# Designing a minibinder for a PaaI family thioesterase

The binder covers a stretch of β-strands on a PaaI family thioesterase from Euzebya, along with a loop joining two of them and the end of the target's chain. This surface mixes nonpolar side chains with charged ones. The structures and binding effects described here all come from prediction, with no laboratory test behind them.

Target sequence: MPTLTMDRAETLLADGFSKWVCELDLRFDAITEEGVVMRMPFDPKLCRAGGIVCGQAFMALADTASVFGMWAVAGDIRACTTVDLSTQMMRPISDADVLATTRVLRLGRSMAFVQVLLTADGDPRPAVNAQVTLALV

Starting binder, a helical protein of 85 residues: SKKPMEPVQNAENLEEGLNLFFDALDEYEELAEESGDPSEVVKAEDFENVDPAVLRRALRILEKMEGLGKEFIQHVIEQLRKQLQ

A model of the two together, with the target as the first chain:
């Protein structure tokens, strides 16, 4: 039985994450047994000079998506904490929603390793590659 | 009764070695949960025939979890440090 439905994911996001993360207005475009696709809607408040989405927003999105991606693959809601987040910001995004696509590389008893690729909506070329290590509690 | 680290000793490259290492670690963690004592389950000697490159990389990864209060992980870190000194 898949334990991560759209309704459950939205509830977990609203109730289980900080108010600042909730203010990103994150959405779920897809949830499967292989992971999630999350959407961060464009908002000028997320931009640095020049209308470019700031790196802090990318990091928050990648970190949040990694947890949901791990839950989708695990088939349960496992408590976790992020112990490493590594990002490669390869191209800018401006004036577009940002999509985060997860790939769980390994799910063990104590650790999960999750890749998150960020793209501008409508552009399949990765703008940010993130590697997230989660400690499972 | 075959030790979980034996497959890691036969790895042909670093990537395979790390994958097998973390598979073995999951098995050791299950055994430690069953016994209640990590020191009865995994010891530095269990790593002695594993390629040191695999052990050093695994140690760097596990060290990111140091300080989270996970007894099993802390024990493994200590045994890897002992083996690699």
């Amino acid at each position: 039985m898949p334990t991560l439905t759209m309704d459950r994911a939205e509830t977990l996001l609203a109730d289980g994450f900080s108010k600042w993360v909730c203010e990103l207005d994150l959405r779920f475009d897809a949830i499967t047994e292989e992971g999630v696709v999350m959407r961060m809607p464009f908002d000028p408040k997320l931009c640095r000079a020049g209308g470019i989405v700031c790196g802090q927003a990318f990091m928050a999105l990648a970190d949040t998506a990694s947890v949901f991606g791990m839950w989708a693959v695990a088939g349960d809601i496992r408590a976790c904490t992020t112990v490493d987040l590594s990002t490669q910001m390869m191209r800018p995004i401006s004036d577009a929603d940002v999509l985060a696509t997860t790939r769980v590389l390994r799910l063990g008893r104590s650790m999960a390793f999750v890749q998150v690729l960020l793209t501008a909506d409508g552009d399949p070329r990765p703008a940010v590659n993130a590697q997230v290590t989660l400690a499972l509690v | 009764s075959k030790k979980p680290m034996e497959p890691v000793q036969n790895a042909e490259n670093l990537e395979e070695g790390l994958n097998l290492f973390f598979d073995a670690l999951d098995e050791y963690e299950e055994l430690a949960e069953e016994s209640g004592d990590p020191s009865e389950v995994v010891k530095a000697e269990d790593f002695e025939n594993v390629d040191p490159a695999v052990l050093r990389r695994a140690l760097r990864i596990l060290e990111k979890m140091e300080g989270l209060g996970k007894e099993f992980i802390q024990h493994v870190i200590e045994q890897l440090r002992k083996q690699l000194q």

All mutations are in the binder. Each variant is compared with the parent, the best design so far, and replaces it only by improving on it.

## Helix 2 and the target's R109 loop

What does D26N/E33T/M65R do to the starting design? It is predicted to diminish binding sharply, leaving no reliable pose. In the parent, D26 hydrogen-bonds to the backbone of target R109, E33 forms a salt bridge with its side chain, and M65 on helix 4 rests on target S110, M111 and A135. Removing two acids and putting a charge on a largely nonpolar patch could both be costly.

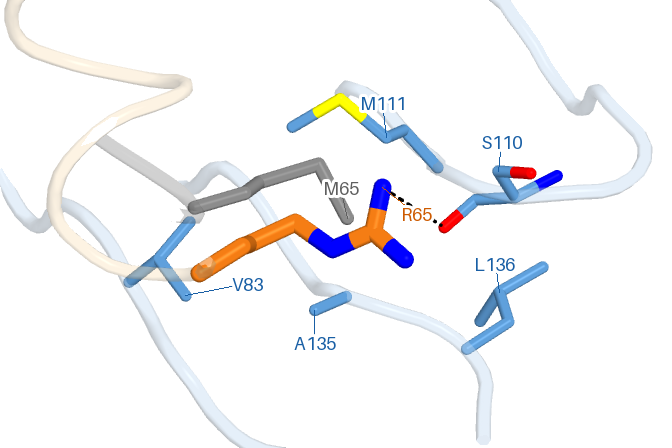
M65R beside target V83, S110, M111, A135 and L136, with the old side chain gray, the new one orange and the target blue. Each close-up shows one of several predicted models, with close polar atoms joined by dashes; only those that persist from model to model count as bonds in the text.

How does N19A/E29K/M65I fare? Predicted binding falls steeply, and the binder's placement becomes uncertain. The parent's N19 makes a backbone hydrogen bond with target R106, while E29 lies against target R109 and hydrogen-bonds to S110. Lysine may repel that arginine, and branched isoleucine may fit less well than flexible methionine.

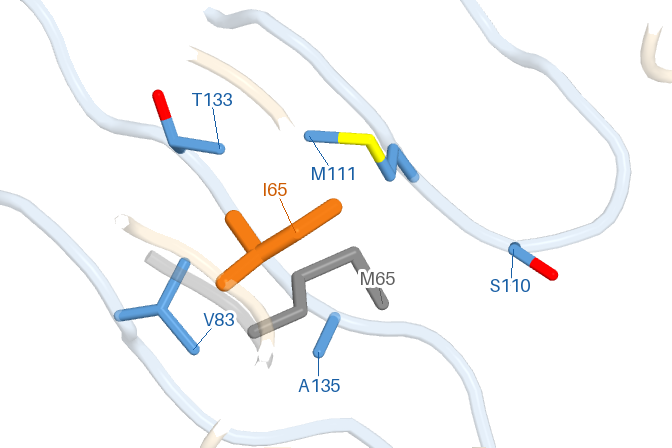
M65I, overlaid on the parent's pose, near target V83, S110, M111 and A135.

What follows from D26F/E29Y/E30M? The variant is predicted to diminish binding greatly. All three original acids touch target R109, and their bulkier, uncharged replacements yield no dependable pose. Lost charge pairing and hydrogen bonds are plausible causes.

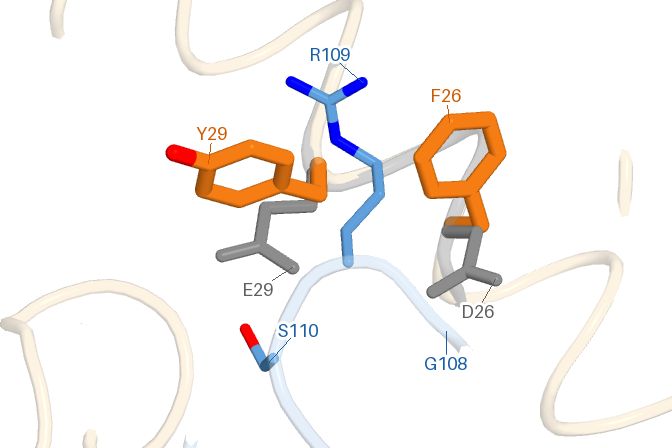
D26F and E29Y, overlaid on the parent's pose, near target G108, R109 and S110.

And D26E/E29D/E30K, at the same positions? Modelled binding drops heavily, with no settled pose. Positions 26 and 29 stay acidic but change length, which could misalign their hydrogen bonds. K30 also brings positive charge toward target R109, so length alone cannot be blamed.

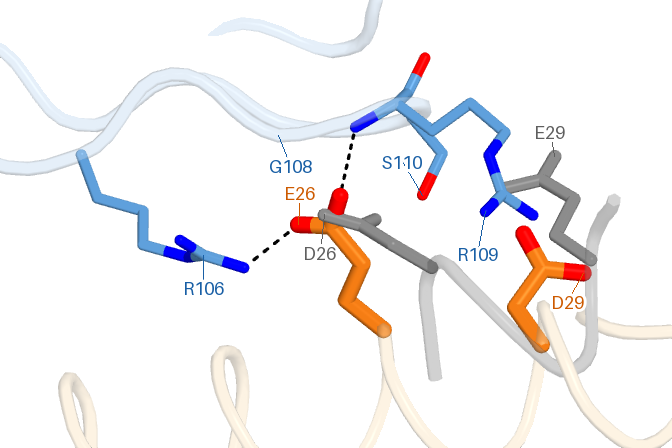
D26E and E29D beside target R106, G108, R109 and S110.

What is the effect of E29R/L68A? A large loss of binding is predicted, and the complex is poorly defined. R29 replaces an acid beside target R109 with a like charge. The binder's loop residue L68 only grazes target T81, V83 and A135, making the charge reversal the likelier, though unproven, cause.

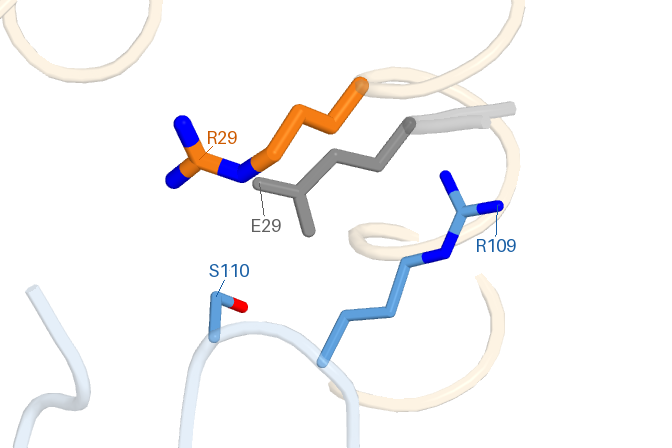
E29R beside target R109 and S110.

How does E29R/E33Q/L62K compare with the parent? It is predicted to diminish binding severely, without a trustworthy pose. Besides reversing the charge at 29, it removes the acid that pairs E33 with target R109. Lysine may also be a poor substitute for L62, which brushes nonpolar target M111.

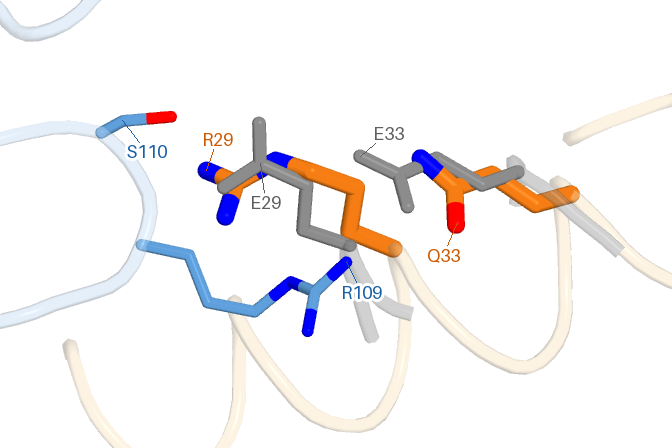
E29R and E33Q, overlaid on the parent's pose, near target R109 and S110.

What happens with D26H/K64V/K70T? Expected binding is much weaker, and no clear pose emerges. The parent's D26 and K70 hydrogen-bond to the backbone at target R109 and L136 respectively, and K64 forms a salt bridge with target D84. Three separate polar links are disturbed together, so their shares are unknown.

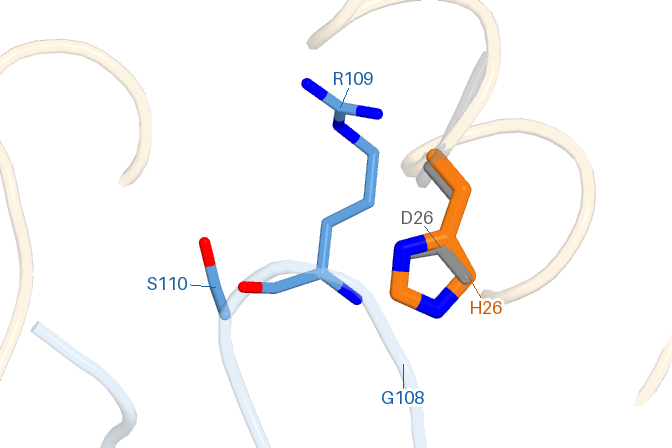
D26H, overlaid on the parent's pose, near target G108, R109 and S110.

## Helix 4 and the loop after it

What does E29M/M65F/L68W bring? It is predicted to diminish binding, though less drastically than the preceding variants, and its pose is uncertain. Aromatic rings may crowd the area around target A135, where M65 sits and L68 makes light contact. M29 also lacks the acid that faces target R109 and S110.

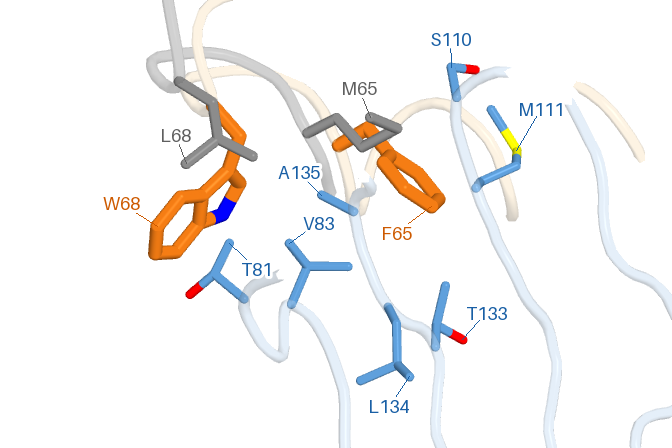
M65F and L68W near target T81, V83, S110, M111 and A135.

Where does N19E/E29N/K64F leave the design? Predicted binding is far weaker, with no convincing placement. An acid at 19 might seem to suit nearby target R106, but the variant also neutralizes E29 and removes the lysine paired with target D84. Those losses could mask any benefit.

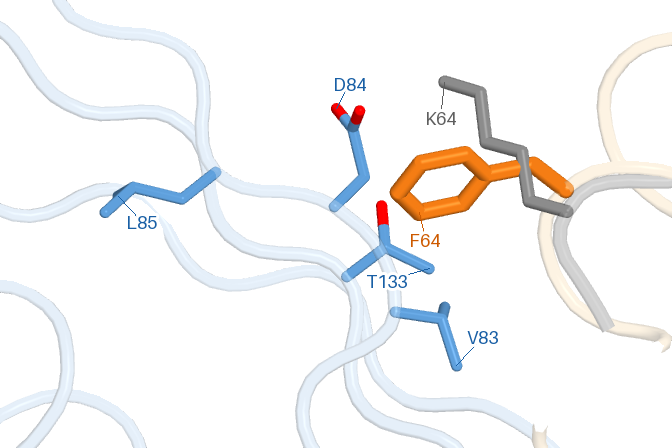
K64F, overlaid on the parent's pose, near target V83, D84, L85 and T133.

What comes of D26E/E33K/L68F? The combination is predicted to diminish binding markedly, and the pose is unresolved. K33 turns a salt-bridge partner of target R109 into a like charge, while E26 may overreach the backbone that D26 binds. The larger ring at the lightly touching position 68 has no separable effect.

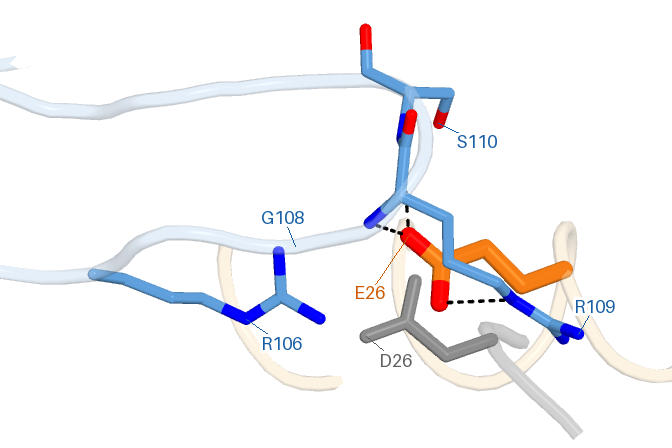
D26E beside target R106, G108, R109 and S110.

How does D26N/E33A/K70V perform? Modelled binding declines, less steeply than in most earlier variants, and the pose is again unreliable. Asparagine keeps roughly the shape of D26 without its charge, and alanine cannot pair with target R109. Valine's side chain cannot take over K70's hydrogen bond to target L136.

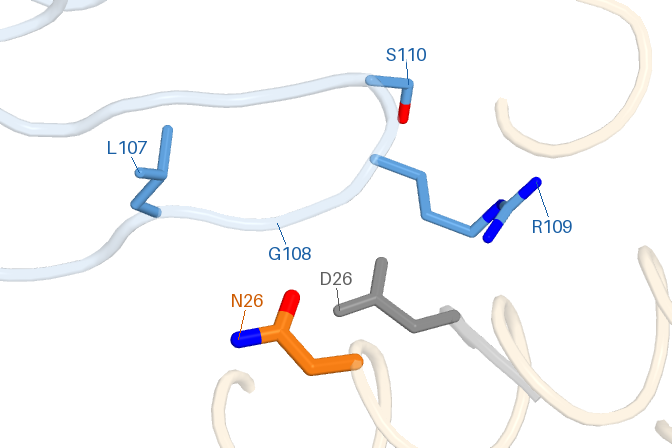
D26N beside target L107, G108, R109 and S110.

What about E30L/K64I/I73L? It is predicted to diminish binding substantially, with no firm pose. E30 touches target R109, and I73 on helix 5 just reaches target S110. As in both earlier variants at 64, a nonpolar residue faces target D84, suggesting that the salt bridge matters.

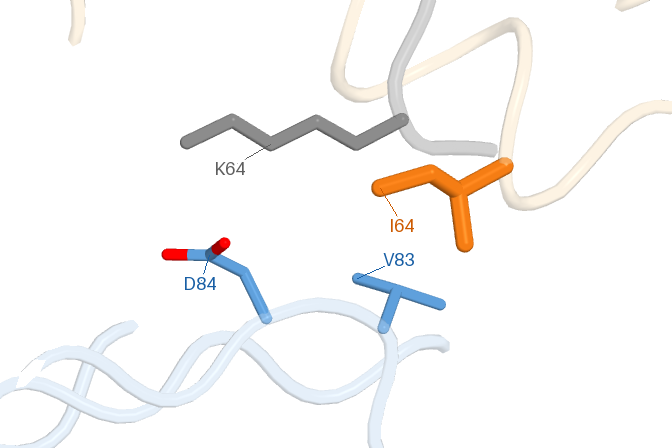
K64I beside target V83 and D84.

What results from E29N/L68K/I73L? Computed binding falls a long way, and the binder has no assured position. Positions 68 and 73 have only marginal target contacts in the parent. Suspicion therefore falls on losing E29's charge and reach beside target R109, although this mutation is never tested alone.

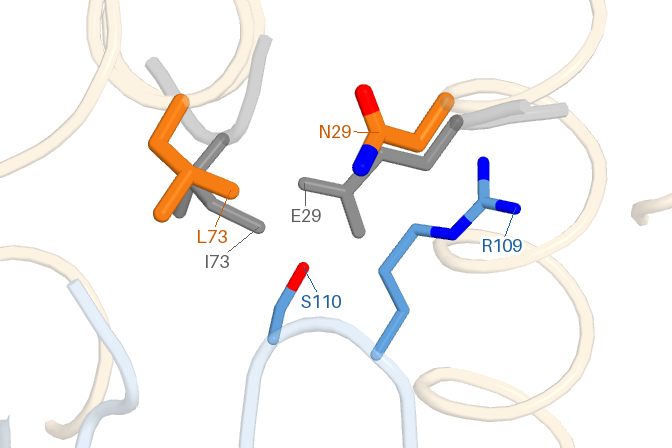
E29N and I73L beside target R109 and S110.

## The strand face around target F113

What does N19L/F22V/K70F do? It is predicted to boost binding and becomes the parent. L19 trades a hydrogen bond for packing against target L105, R106 and F113. At 22, phenylalanine leans on target R106, whereas the smaller valine meets M111 and F113. F70 gives up the lysine's hydrogen bond to lie across target S110, A135, L136 and V137.

Elsewhere, the binder's E29 gains a salt bridge with target R109, and M65 reaches target V83. Better burial of nonpolar surface probably helps, but the three mutations share the credit.

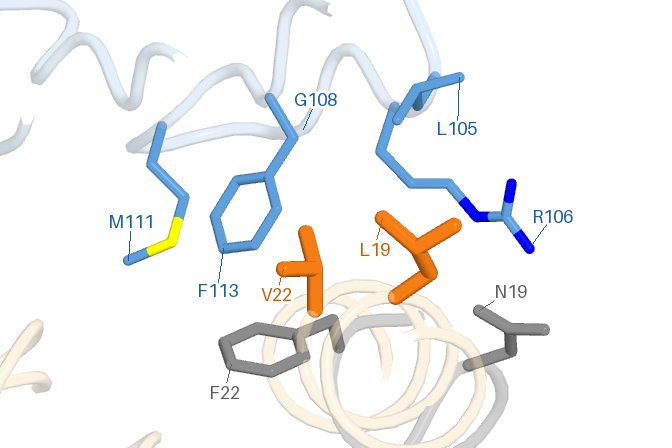
F22V and N19L beside target L105, R106, G108, M111 and F113.

How does this parent respond to L20F/D26F/L68E? Predicted binding drops sharply, and the pose shifts. F26 spreads over target R106 to G108 and M111 to F113, but loses the hydrogen bond to R109. F20 and E68 lose their predecessors' faint contacts.

The binder's L25, I61 and K64 find new contacts, while L19 leaves target R106, V22 leaves M111 and E29 loses its salt bridge. A broadly touching ring apparently cannot make up for the displaced interface.

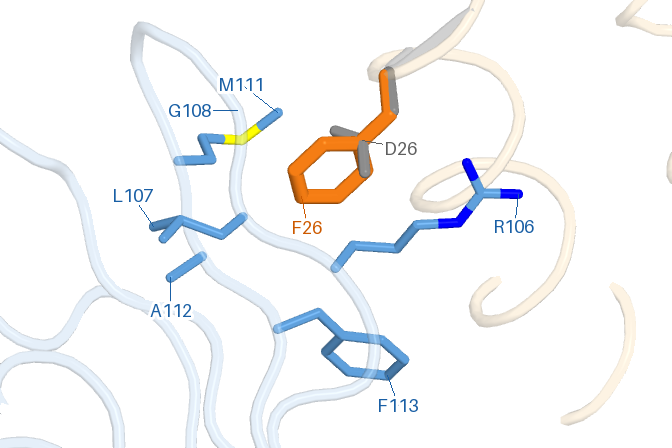
D26F, with the parent overlaid on the new pose, near target R106, L107, G108, M111, A112 and F113.

What is the outcome of L18I/M65I? It is predicted to diminish binding greatly, leaving the pose in doubt. The parent's L18 skims target F113, and M65 spans target V83, S110, M111 and A135. Both replacements remain nonpolar, so shape is the likely problem: isoleucine branches close to the backbone and suits helices less well.

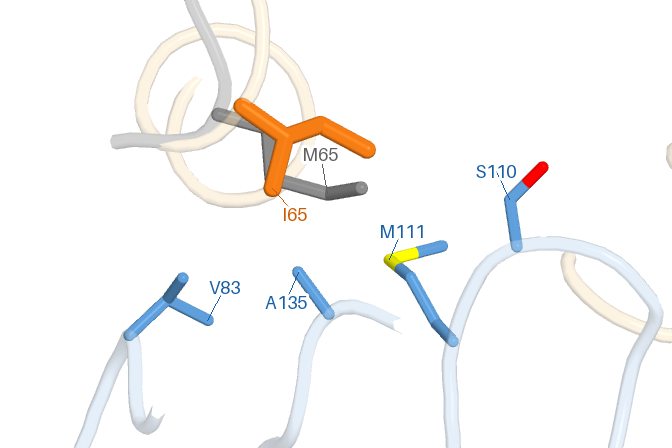
M65I beside target V83, S110, M111 and A135.

What does E29Y/E30D/E33Y change? Expected binding weakens severely, with no credible pose. The parent's E29 and E33 both form salt bridges with target R109, which E30 now only brushes. Tyrosine can stack against arginine, but here it seems unable to replace the paired charges.

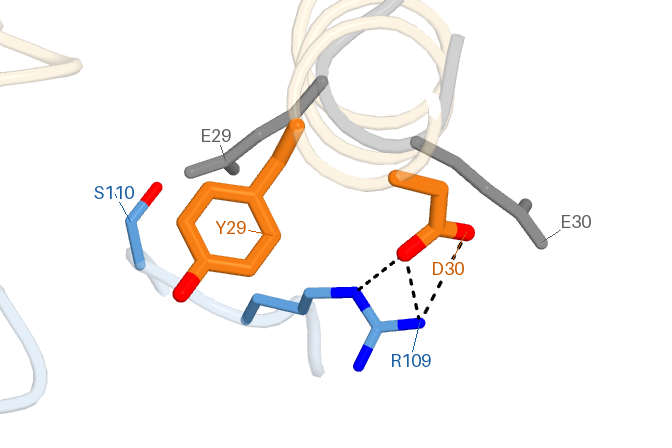
E29Y and E30D beside target R109 and S110.

How does E15Q/I61L turn out? The pair is predicted to boost binding and is carried forward. I61 touches only target F113, whereas L61 also reaches M111 and T133, perhaps because leucine branches farther from the backbone. Q15 lightly meets target L105 and Q131, where E15 has no lasting contact. Either mutation could contribute.

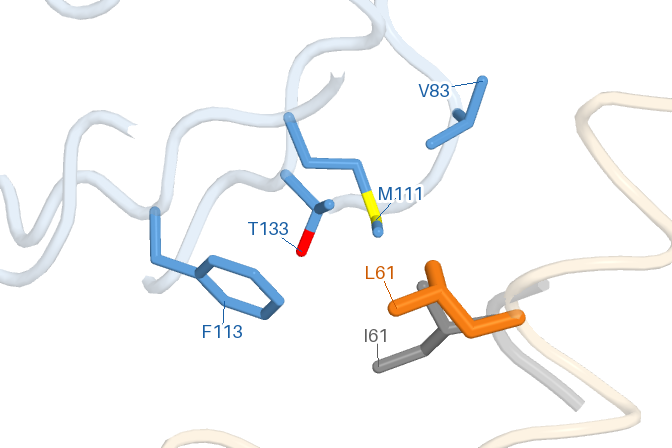
I61L beside target V83, M111, F113 and T133.

## The end of helix 2 and its adjoining loop

What does L31E/S35V/E40K do? It too is predicted to boost binding, and it becomes the parent. None of these positions touches the target consistently, before or after mutation, so contacts do not explain the gain.

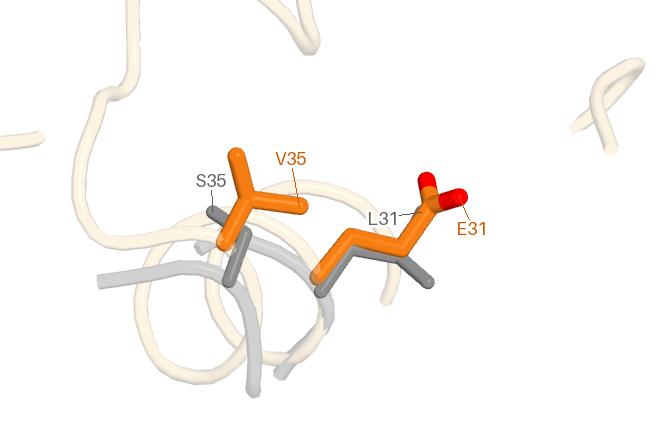
L31E and S35V, with no target residue close enough to be drawn.

## What the target asks of a binder

The best design overall carries E15Q/N19L/F22V/L31E/S35V/E40K/I61L/K70F. It is predicted to bind far better than the starting design, through a confidently modelled interface.

Final sequence: SKKPMEPVQNAENLQEGLLLFVDALDEYEEEAEEVGDPSKVVKAEDFENVDPAVLRRALRLLEKMEGLGFEFIQHVIEQLRKQLQ

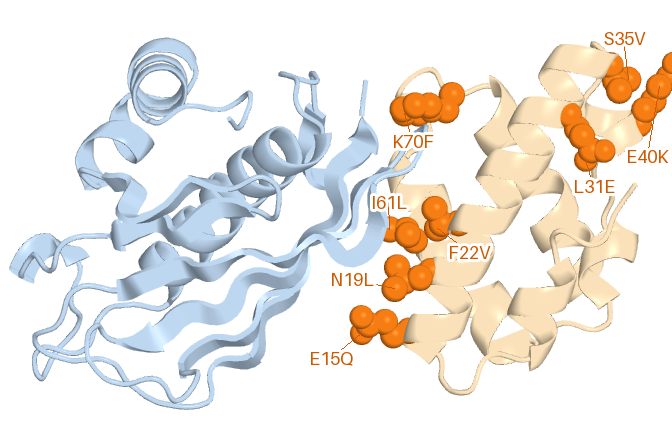
The final complex, with the target pale blue, the binder pale orange and side chains that differ from the start as orange spheres.

The predictions favor a nonpolar core flanked by matched charges. The binder's L18, L19, V22, L61 and L62 cover target F113 and M111 between them. Flexible M65 spans target V83, S110, M111 and A135, and aromatic F70 covers the end of the target's chain.

Around that core, they favor acids facing the target's arginines: D23 pairs with R106, E29 and E33 pair with R109, and short D26 hydrogen-bonds to the R109 backbone. On helix 4, K64 supplies the positive partner for target D84.

They disfavor variants that neutralize, reverse or resize the acids at 26, 29 and 33, put a nonpolar residue at 64, or replace M65 with a charged, branched or aromatic side chain. Because the mutations come in groups, this overall pattern is firmer than the case for any single residue.